Designing a nanobody against SdpR

SdpR is a bacterial transcriptional repressor. The site considered here is a short loop flanked by helices and a pair of strands.

Target sequence: MSYLTEFFKIVSDETRLRIVILLAQGDLYVCQISGILNLSQPKVSKHLSKLRDLNYVVDERKEKYILYSLNLKDDVIKKLVQNIAENIEHYPVLSEDRKHLADKQIHLSQCKTKLPG

Starting nanobody: QVQLVESGGGLVQPGGSLRLSCAASGSISSNRIMGWYRQAPGKQRELVAHIFRAGGTNYADSVKGRFTISRDNAKNTVYLQMNSLKPEDTAVYYCNEGRQSILDVLAGIIDEDGSWGQGTQVTVSS

The two are predicted to dock like this:
């Protein structure tokens, strides 16, 4: 029970929920998350640190980039997150984030972006 | 250093099925994206499917609905279930591991430090 309440508390923050739903779709660098969410990298890194402290994400350095992966262990929470991701059209903020994955993929790949937009 | 060994290729009739396996040796594959590429004679190597650590998948449009990628992290093995096979699926299938984001995959970027298997032949012919 405390694991469930802990998870719900941490994702009650809108930014952390957006991060979890993005990472459910695939791994992302900090700079890519920053670009999708339209938030500064320090702000994104602060939220990722809180998720990492609870072992909900793991990170791995590749050269100058830090790649993040979702690391949910509980099957019920995994299914809940997957269900949200599959029904994202009901949630405008999450839908816009997924649209940015599709629309900005070339510009944010390996964070080569200095794009207008 | 990671070594990748593909198996499960062969000759099959159109409409048939095959299941490819890729066993990874070493201790690091659980945090890596794993994927399948294929190369037909005279063609460039192309992406077939990827799977991320958390289970997120990506497929080439030409195989969506017919192929399914999965992974067993305990066995360090990734699988490609290929159903409804067509002659145009004939190729050497290569297993790959690396470190890419989903945006890198969608942009066609391959991790130059990643590992490749030696390939397994799939032939779809009547």
């Amino acid at each position: 029970m405390s694991y469930l309440t802990e998870f719900f508390k941490i994702v009650s923050d809108e930014t952390r929920l957006r991060i979890v739903i993005l990472l459910a779709q695939g791994d992302l660098y900090v700079c890519q998350i920053s670009g999708i969410l339209n938030l500064s990298q320090p702000k994104v890194s602060k939220h990722l640190s809180k998720l990492r402290d609870l072992n909900y994400v793991v990170d791995e350095r590749k050269e100058k980039y830090i790649l993040y992966s979702l690391n949910l262990k509980d099957d019920v929470i995994k299914k809940l997150v997957q269900n949200i991701a599959e029904n994202i059209e009901h949630y405008p903020v999450l839908s816009e984030d997924r649209k940015h994955l599709a629309d900005k993929q070339i510009h944010l790949s390996q964070c080569k972006t200095k794009l207008p937009g | 250093q990671v070594q990748l060994v593909e198996s499960g290729g062969g000759l099959v009739q159109p409409g048939g099925s095959l299941r490819l396996s890729c066993a990874a040796s070493g201790s690091i594959s659980s945090n890596r994206i794993m994927g399948w590429y294929r190369q037909a004679p005279g063609k460039q190597r192309e992406l077939v499917a990827h799977i991320f650590r958390a289970g997120g998948t990506n497929y080439a449009d030409s195989v969506k609905g017919r192929f399914t990628i999965s992974r067993d992290n305990a066995k360090n093995t990734v699988y490609l279930q290929m159903n409804s096979l067509k002659p145009e699926d004939t190729a050497v299938y290569y297993c790959n591991e690396g470190r890419q984001s989903i945006l890198d995959v969608l942009a066609g970027i391959i991790d130059e430090d990643g590992s490749w298997g030696q390939g397994t032949q799939v032939t779809v012919s009547s």

Numbering runs sequentially along each chain and follows no antibody scheme. Every structure and binding verdict here comes from computation, not experiment.

At the start, the nanobody's CDR2 and CDR3 loops meet the target loop G26 to Y29, and CDR3 also reaches the target's charged E60 and K62. Each variant is built on, and compared with, the current lead, meaning the best design so far.

1. Binder Q100 only grazes the target, while I102 rests against target Q25, G26, L28 and L101 and pairs backbones with D27. Is Q100K+I102F an improvement or a regression? A large predicted regression. No reliable pose emerges, perhaps because the rigid ring fits poorly where isoleucine sits, though the lysine may share the blame.

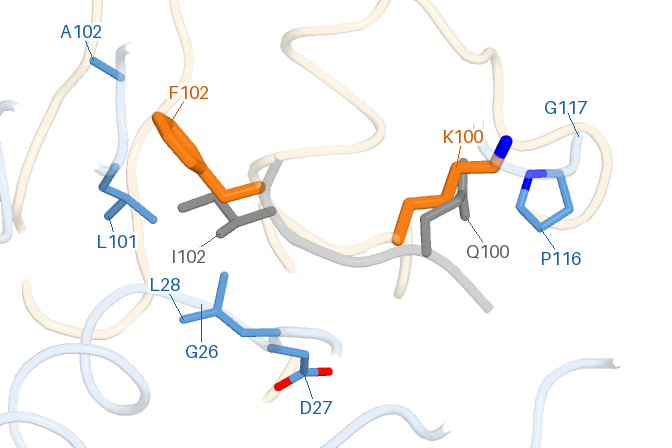
Q100K+I102F near target D27, L28 and L101, with old side chains gray, new ones orange and target residues blue. Only one of the repeated predictions is pictured each time, with dashes for its possible hydrogen bonds; the text goes by what most predictions agree on, which may be fewer bonds.

2. Binder I102 lies along the target loop, and D104 hydrogen-bonds to target Y29. Would I102N+D104V bind more weakly or more strongly? Far more weakly, by prediction. The nanobody sits differently, with N102 making no lasting contact and V104 skimming target Q32 and H107. A polar asparagine probably cannot replace isoleucine's hydrophobic packing.

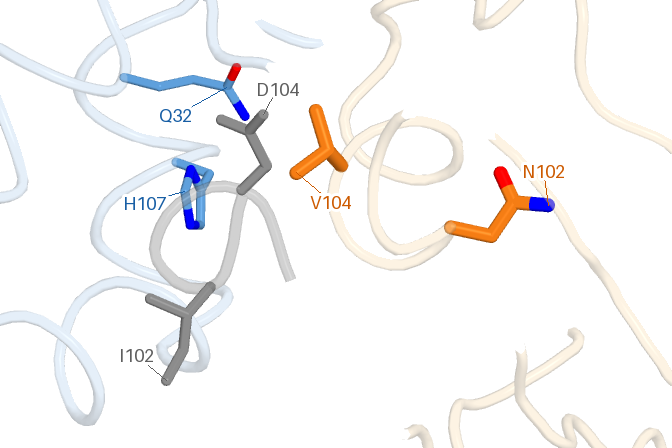
I102N+D104V beside target Q32 and H107, with the old binder overlaid on the new pose.

3. Binder A54 and L106 touch target L70 and Q105 respectively, while G56 and Q100 make only glancing contact. Does A54S+G56T+Q100Y+L106I leave binding better or worse? Worse, as modelled. T56 gains a hydrogen bond to the target's A24 backbone, but I106 loses its hold and binder R53 trades target N71 for D27 and E60. The losses apparently outweigh the gains.

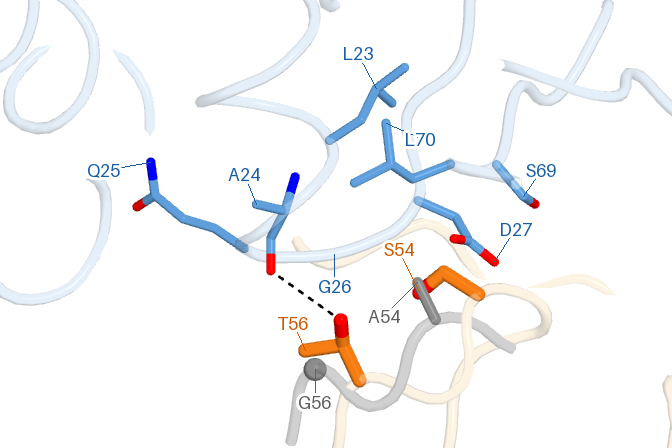
A54S and G56T near target A24, Q25 and L70.

4. Binder L103 nestles among target L28, Q32, L101, Q105 and L108, while I110 has no steady partner. Would you keep L103V+I110V or drop it? Keep it; predicted binding improves, making this the current lead. V103 meets target Q32, L101 and H107, binder L106 settles on L101 and A102, and binder I109 reaches L115, although the D104 bond to target Y29 goes. The smaller valine may let CDR3 seat more comfortably.

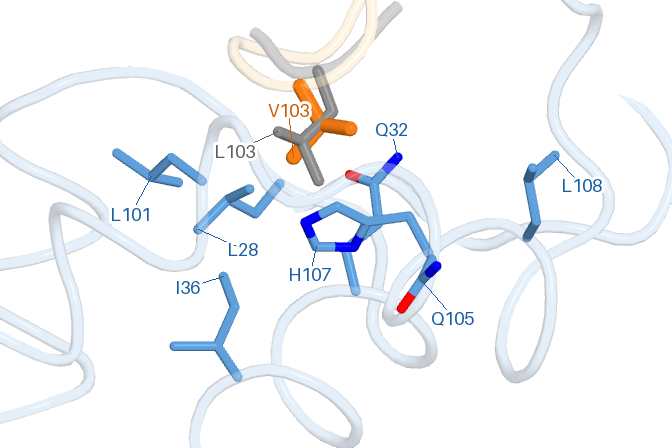
L103V among target L28, Q32, L101 and H107.

5. Binder I33, in CDR1, has no lasting target contact, and A54 leans on target L70. Is I33Q+A54S an improvement or a regression? Neither; it is predicted to perform on par, and the current lead stands. Q33 hydrogen-bonds to target D27, and S54 stays on L70. The new bond may only repay the cost of displacing water.

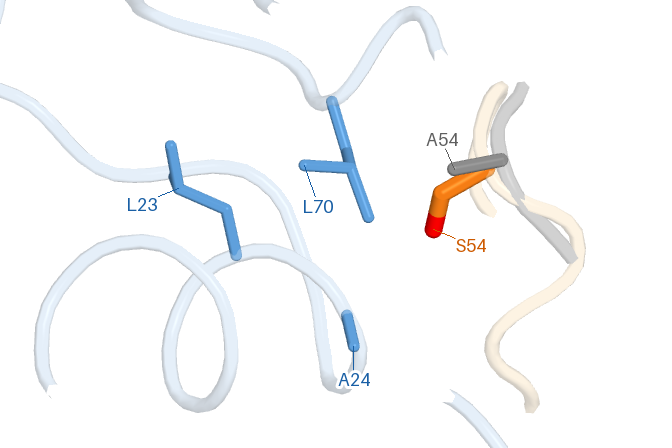
A54S beside target L23, A24 and L70.

6. Binder R99 forms a salt bridge with target E60 and bonds to the R61 backbone, while V103 touches target Q32, L101 and H107. Would R99V+V103Y bind more weakly or more strongly? Much more weakly, the model says. Y103 adds bonds to the target backbone at H100 and L101, but V99 offers only packing. Losing arginine's polar contacts is a plausible cause, even with binder R32 taking over E60, and tyrosine's bulk may also hurt.

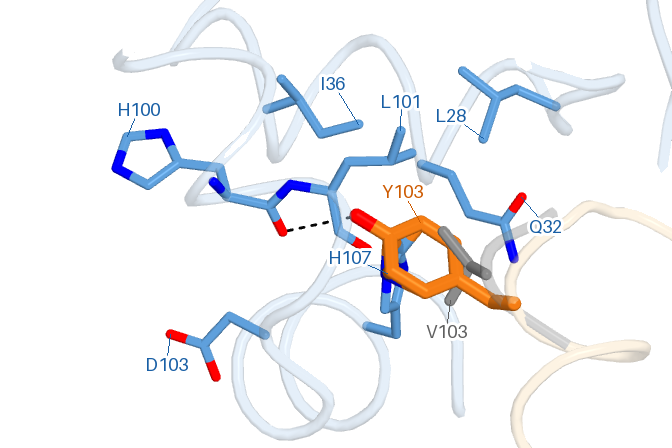
V103Y among target L28, Q32, H100, L101 and H107.

7. Binder I33 is still unengaged, A54 touches target L70, and L106 covers target L101 and A102. Does I33Q+A54S+L106I leave binding better or worse? Better, by prediction, and all three mutations carry forward. Q33 bonds to target D27, and S54 now bonds to the backbone of L23 and A24. Only L106I separates this from variant 5, yet I106 keeps the same partners, so its branched shape may help by subtly adjusting the fit.

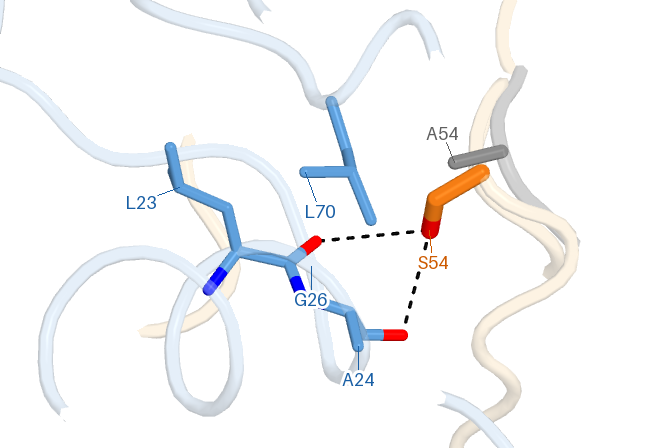
A54S with target L23, A24, G26 and L70.

8. Binder T57 brushes target Q25, and D113 forms a salt bridge with target K62 close to the like-charged E63. Would you keep T57L+D113E or drop it? Either way; computed binding hardly shifts, so the current lead stays. L57 remains peripheral, and E113 loses the bridge, which suggests that this pairing contributes little.

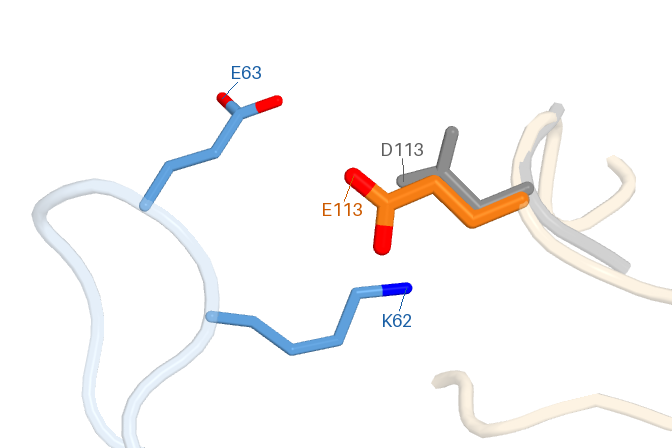
D113E near target K62 and E63.

9. Binder R53 bonds to target N71 but lies near the positive K73, D104 now only skims target Y29 and Q32, and I109 and G114 lack steady partners. Is R53G+D104E+I109R+G114A an improvement or a regression? A predicted improvement, and it becomes the current lead. E104 lies against target Y29 and hydrogen-bonds to it, R109 bonds to the target's K114 backbone, and G53 and A114 make no lasting contact. Longer reach and reduced charge repulsion could both help, but no single mutation can be credited.

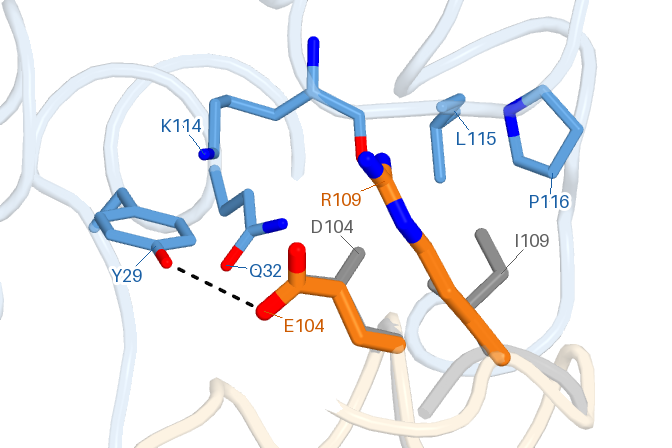
D104E and I109R near target Y29, Q32 and K114.

10. Binder F52 covers target G26 and D27, R99 pairs with E60, S101 touches Y29 and bonds to Q32, and I106 rests on target L101 and A102. Would F52N+R99K+S101Y+I106N bind more weakly or more strongly? Far more weakly, in the prediction. The model finds no convincing placement. Replacing hydrophobic side chains with asparagines probably costs packing, and tyrosine may crowd serine's spot.

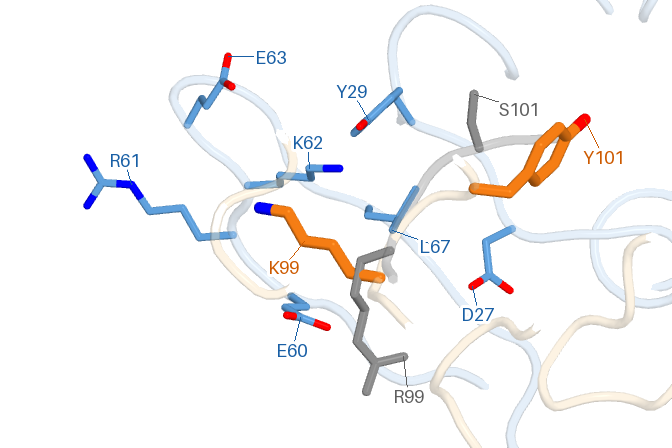
R99K and S101Y overlaid on the earlier pose, near target Y29, E60 and K62.

11. Binder Q100 lightly touches target D27 and its surroundings, V103 sits against Q32, L101 and H107, and R109 holds the target's K114 backbone. Does Q100E+V103L+R109I leave binding better or worse? Much worse, as computed. With no dependable pose, the cause is uncertain, but a negative charge near target D27 and the lost arginine are reasonable suspects.

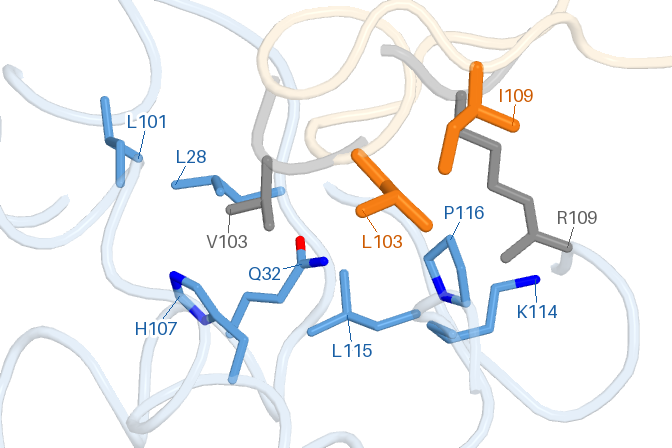
V103L and R109I overlaid on the earlier pose, near target Q32, H107 and K114.

12. Binder F52, S101 and I102 all line the target loop, while S54 bonds to target A24. Would you keep F52H+S54G+S101T+I102L or drop it? Drop it; predicted binding suffers badly. L102 retains isoleucine's partners and H52 bonds to target D27, but the pose shifts, G54 disengages and T101 lacks the bond to target Q32. The serine hydroxyls may matter more than their size suggests.

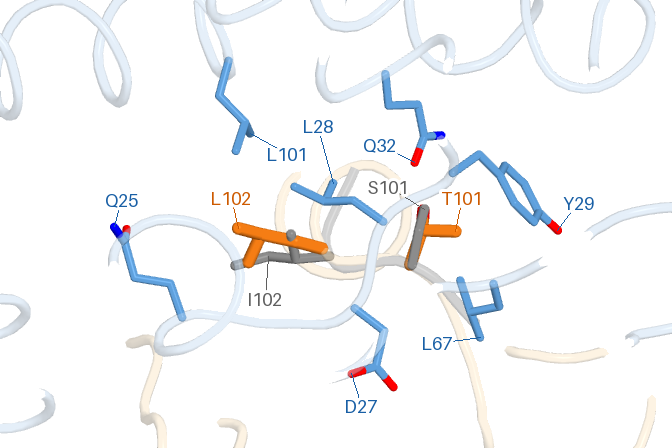
S101T and I102L against target D27, L28, Y29 and Q32.

13. Binder Q33 bonds to target D27, G56 grazes A24 and Q25, and V103 contacts Q32, L101 and H107. Is Q33V+G56D+V103I an improvement or a regression? A steep regression, as modelled. No trustworthy pose is available to explain it. Valine cannot make glutamine's side-chain bond, and added bulk at binder positions 56 and 103 may interfere.

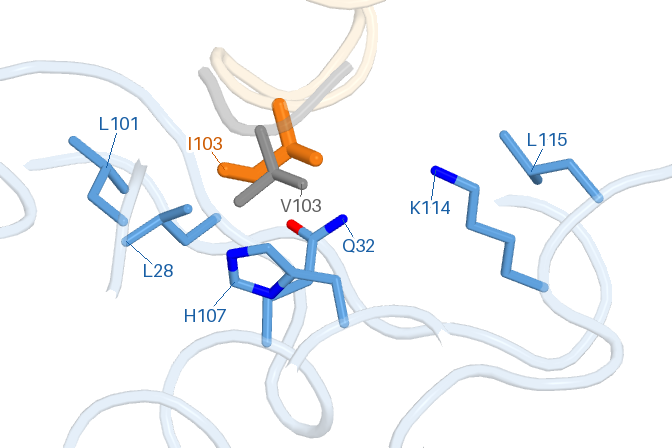
V103I among target L28, Q32, L101 and H107.

14. Binder F52 lies over target G26 and D27, and S101 engages Y29 and Q32. Would F52L+S101G bind more weakly or more strongly? Far weaker binding is expected. The nanobody cannot be placed with confidence, possibly because it gives up both a flat ring and a hydroxyl around the target loop.

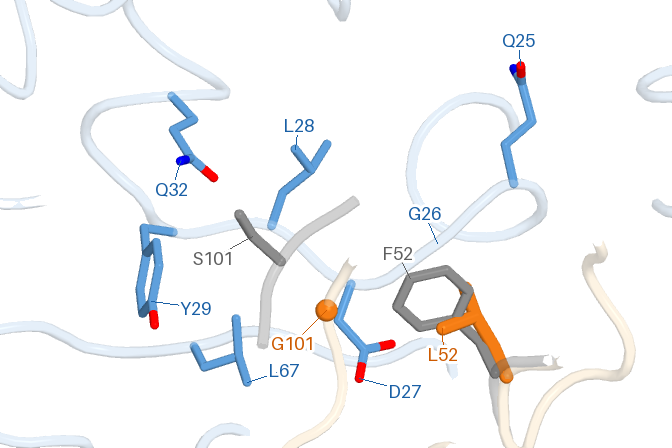
F52L+S101G overlaid on the earlier pose, near target G26, D27, Y29 and Q32.

15. Binder G56 sits at the edge of target A24 and Q25, and S101 tucks beside Y29 and Q32. Does G56D+S101K leave binding better or worse? Far worse, the calculation says. Again no clear pose appears. Both mutations put charged groups where small neutral residues sit, which may bring crowding or poorly solvated charge.

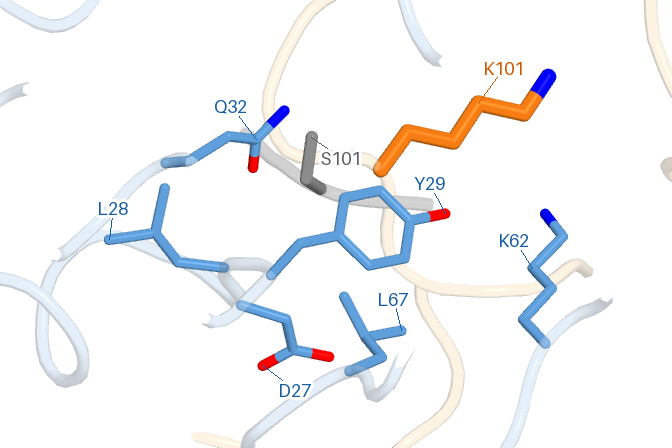
S101K overlaid on the earlier pose, beside target Y29, Q32 and K62.

16. Binder S54 contacts target A24 and L70, G56 skims A24 and Q25, and V103 meets Q32, L101 and H107. Would you keep S54L+G56F+V103L or drop it? Drop it; modelled binding suffers. L54 reaches target K78 and Q82, F56 reaches A85, and L103 adds L28, but the bond to A24 disappears and binder I106 leaves target L101 and A102. The larger side chains seem to gain contacts at the expense of more useful ones.

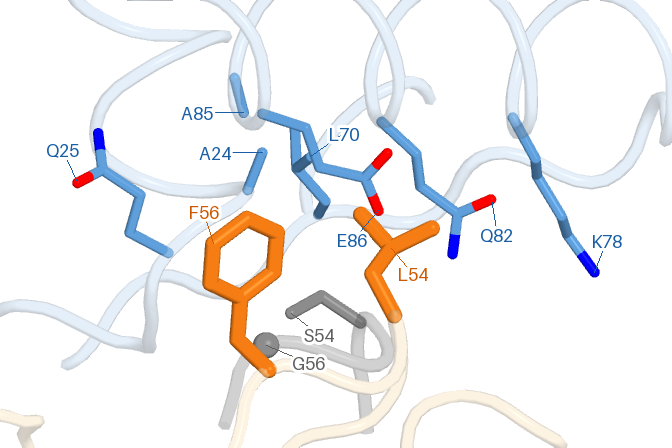
S54L and G56F near target A24, Q25, K78, Q82 and A85.

The best design overall is variant 9, which is predicted to bind far better than the start and has a confidently modelled interface. It carries I33Q+R53G+A54S+L103V+D104E+L106I+I109R+I110V+G114A.

Final sequence: QVQLVESGGGLVQPGGSLRLSCAASGSISSNRQMGWYRQAPGKQRELVAHIFGSGGTNYADSVKGRFTISRDNAKNTVYLQMNSLKPEDTAVYYCNEGRQSIVEVIAGRVDEDASWGQGTQVTVSS

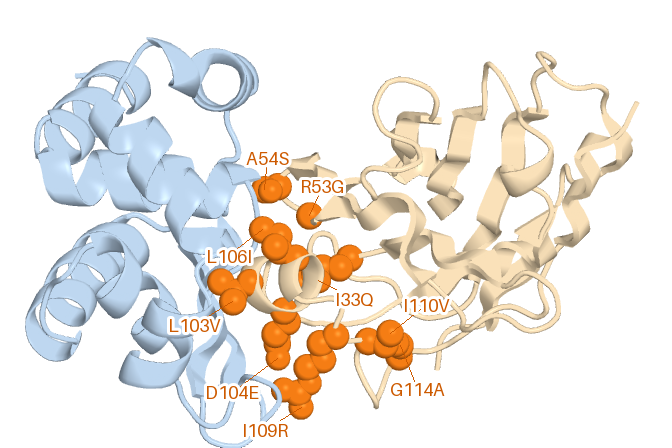
The final complex, with the target pale blue, the binder pale orange and side chains that differ from the start as orange spheres.

So what does SdpR want from a binder? The predictions favor a hydrophobic core, with binder F52 and I102 on the target loop and the compact, branched V103 and I106 around target L101. Around that core they favor hydrogen bonds from binder Q33 to target D27, S54 to the A24 backbone, S101 to Q32, E104 to Y29 and R109 to the K114 backbone. Binder R99 and D111 supply opposite charges for target E60 and K62.

The predictions disfavor variants that replace binder F52, R99, S101 or I102, enlarge V103, or add bulk or charge at G56. Because those mutations all come in combinations, the warning about any single position remains an inference.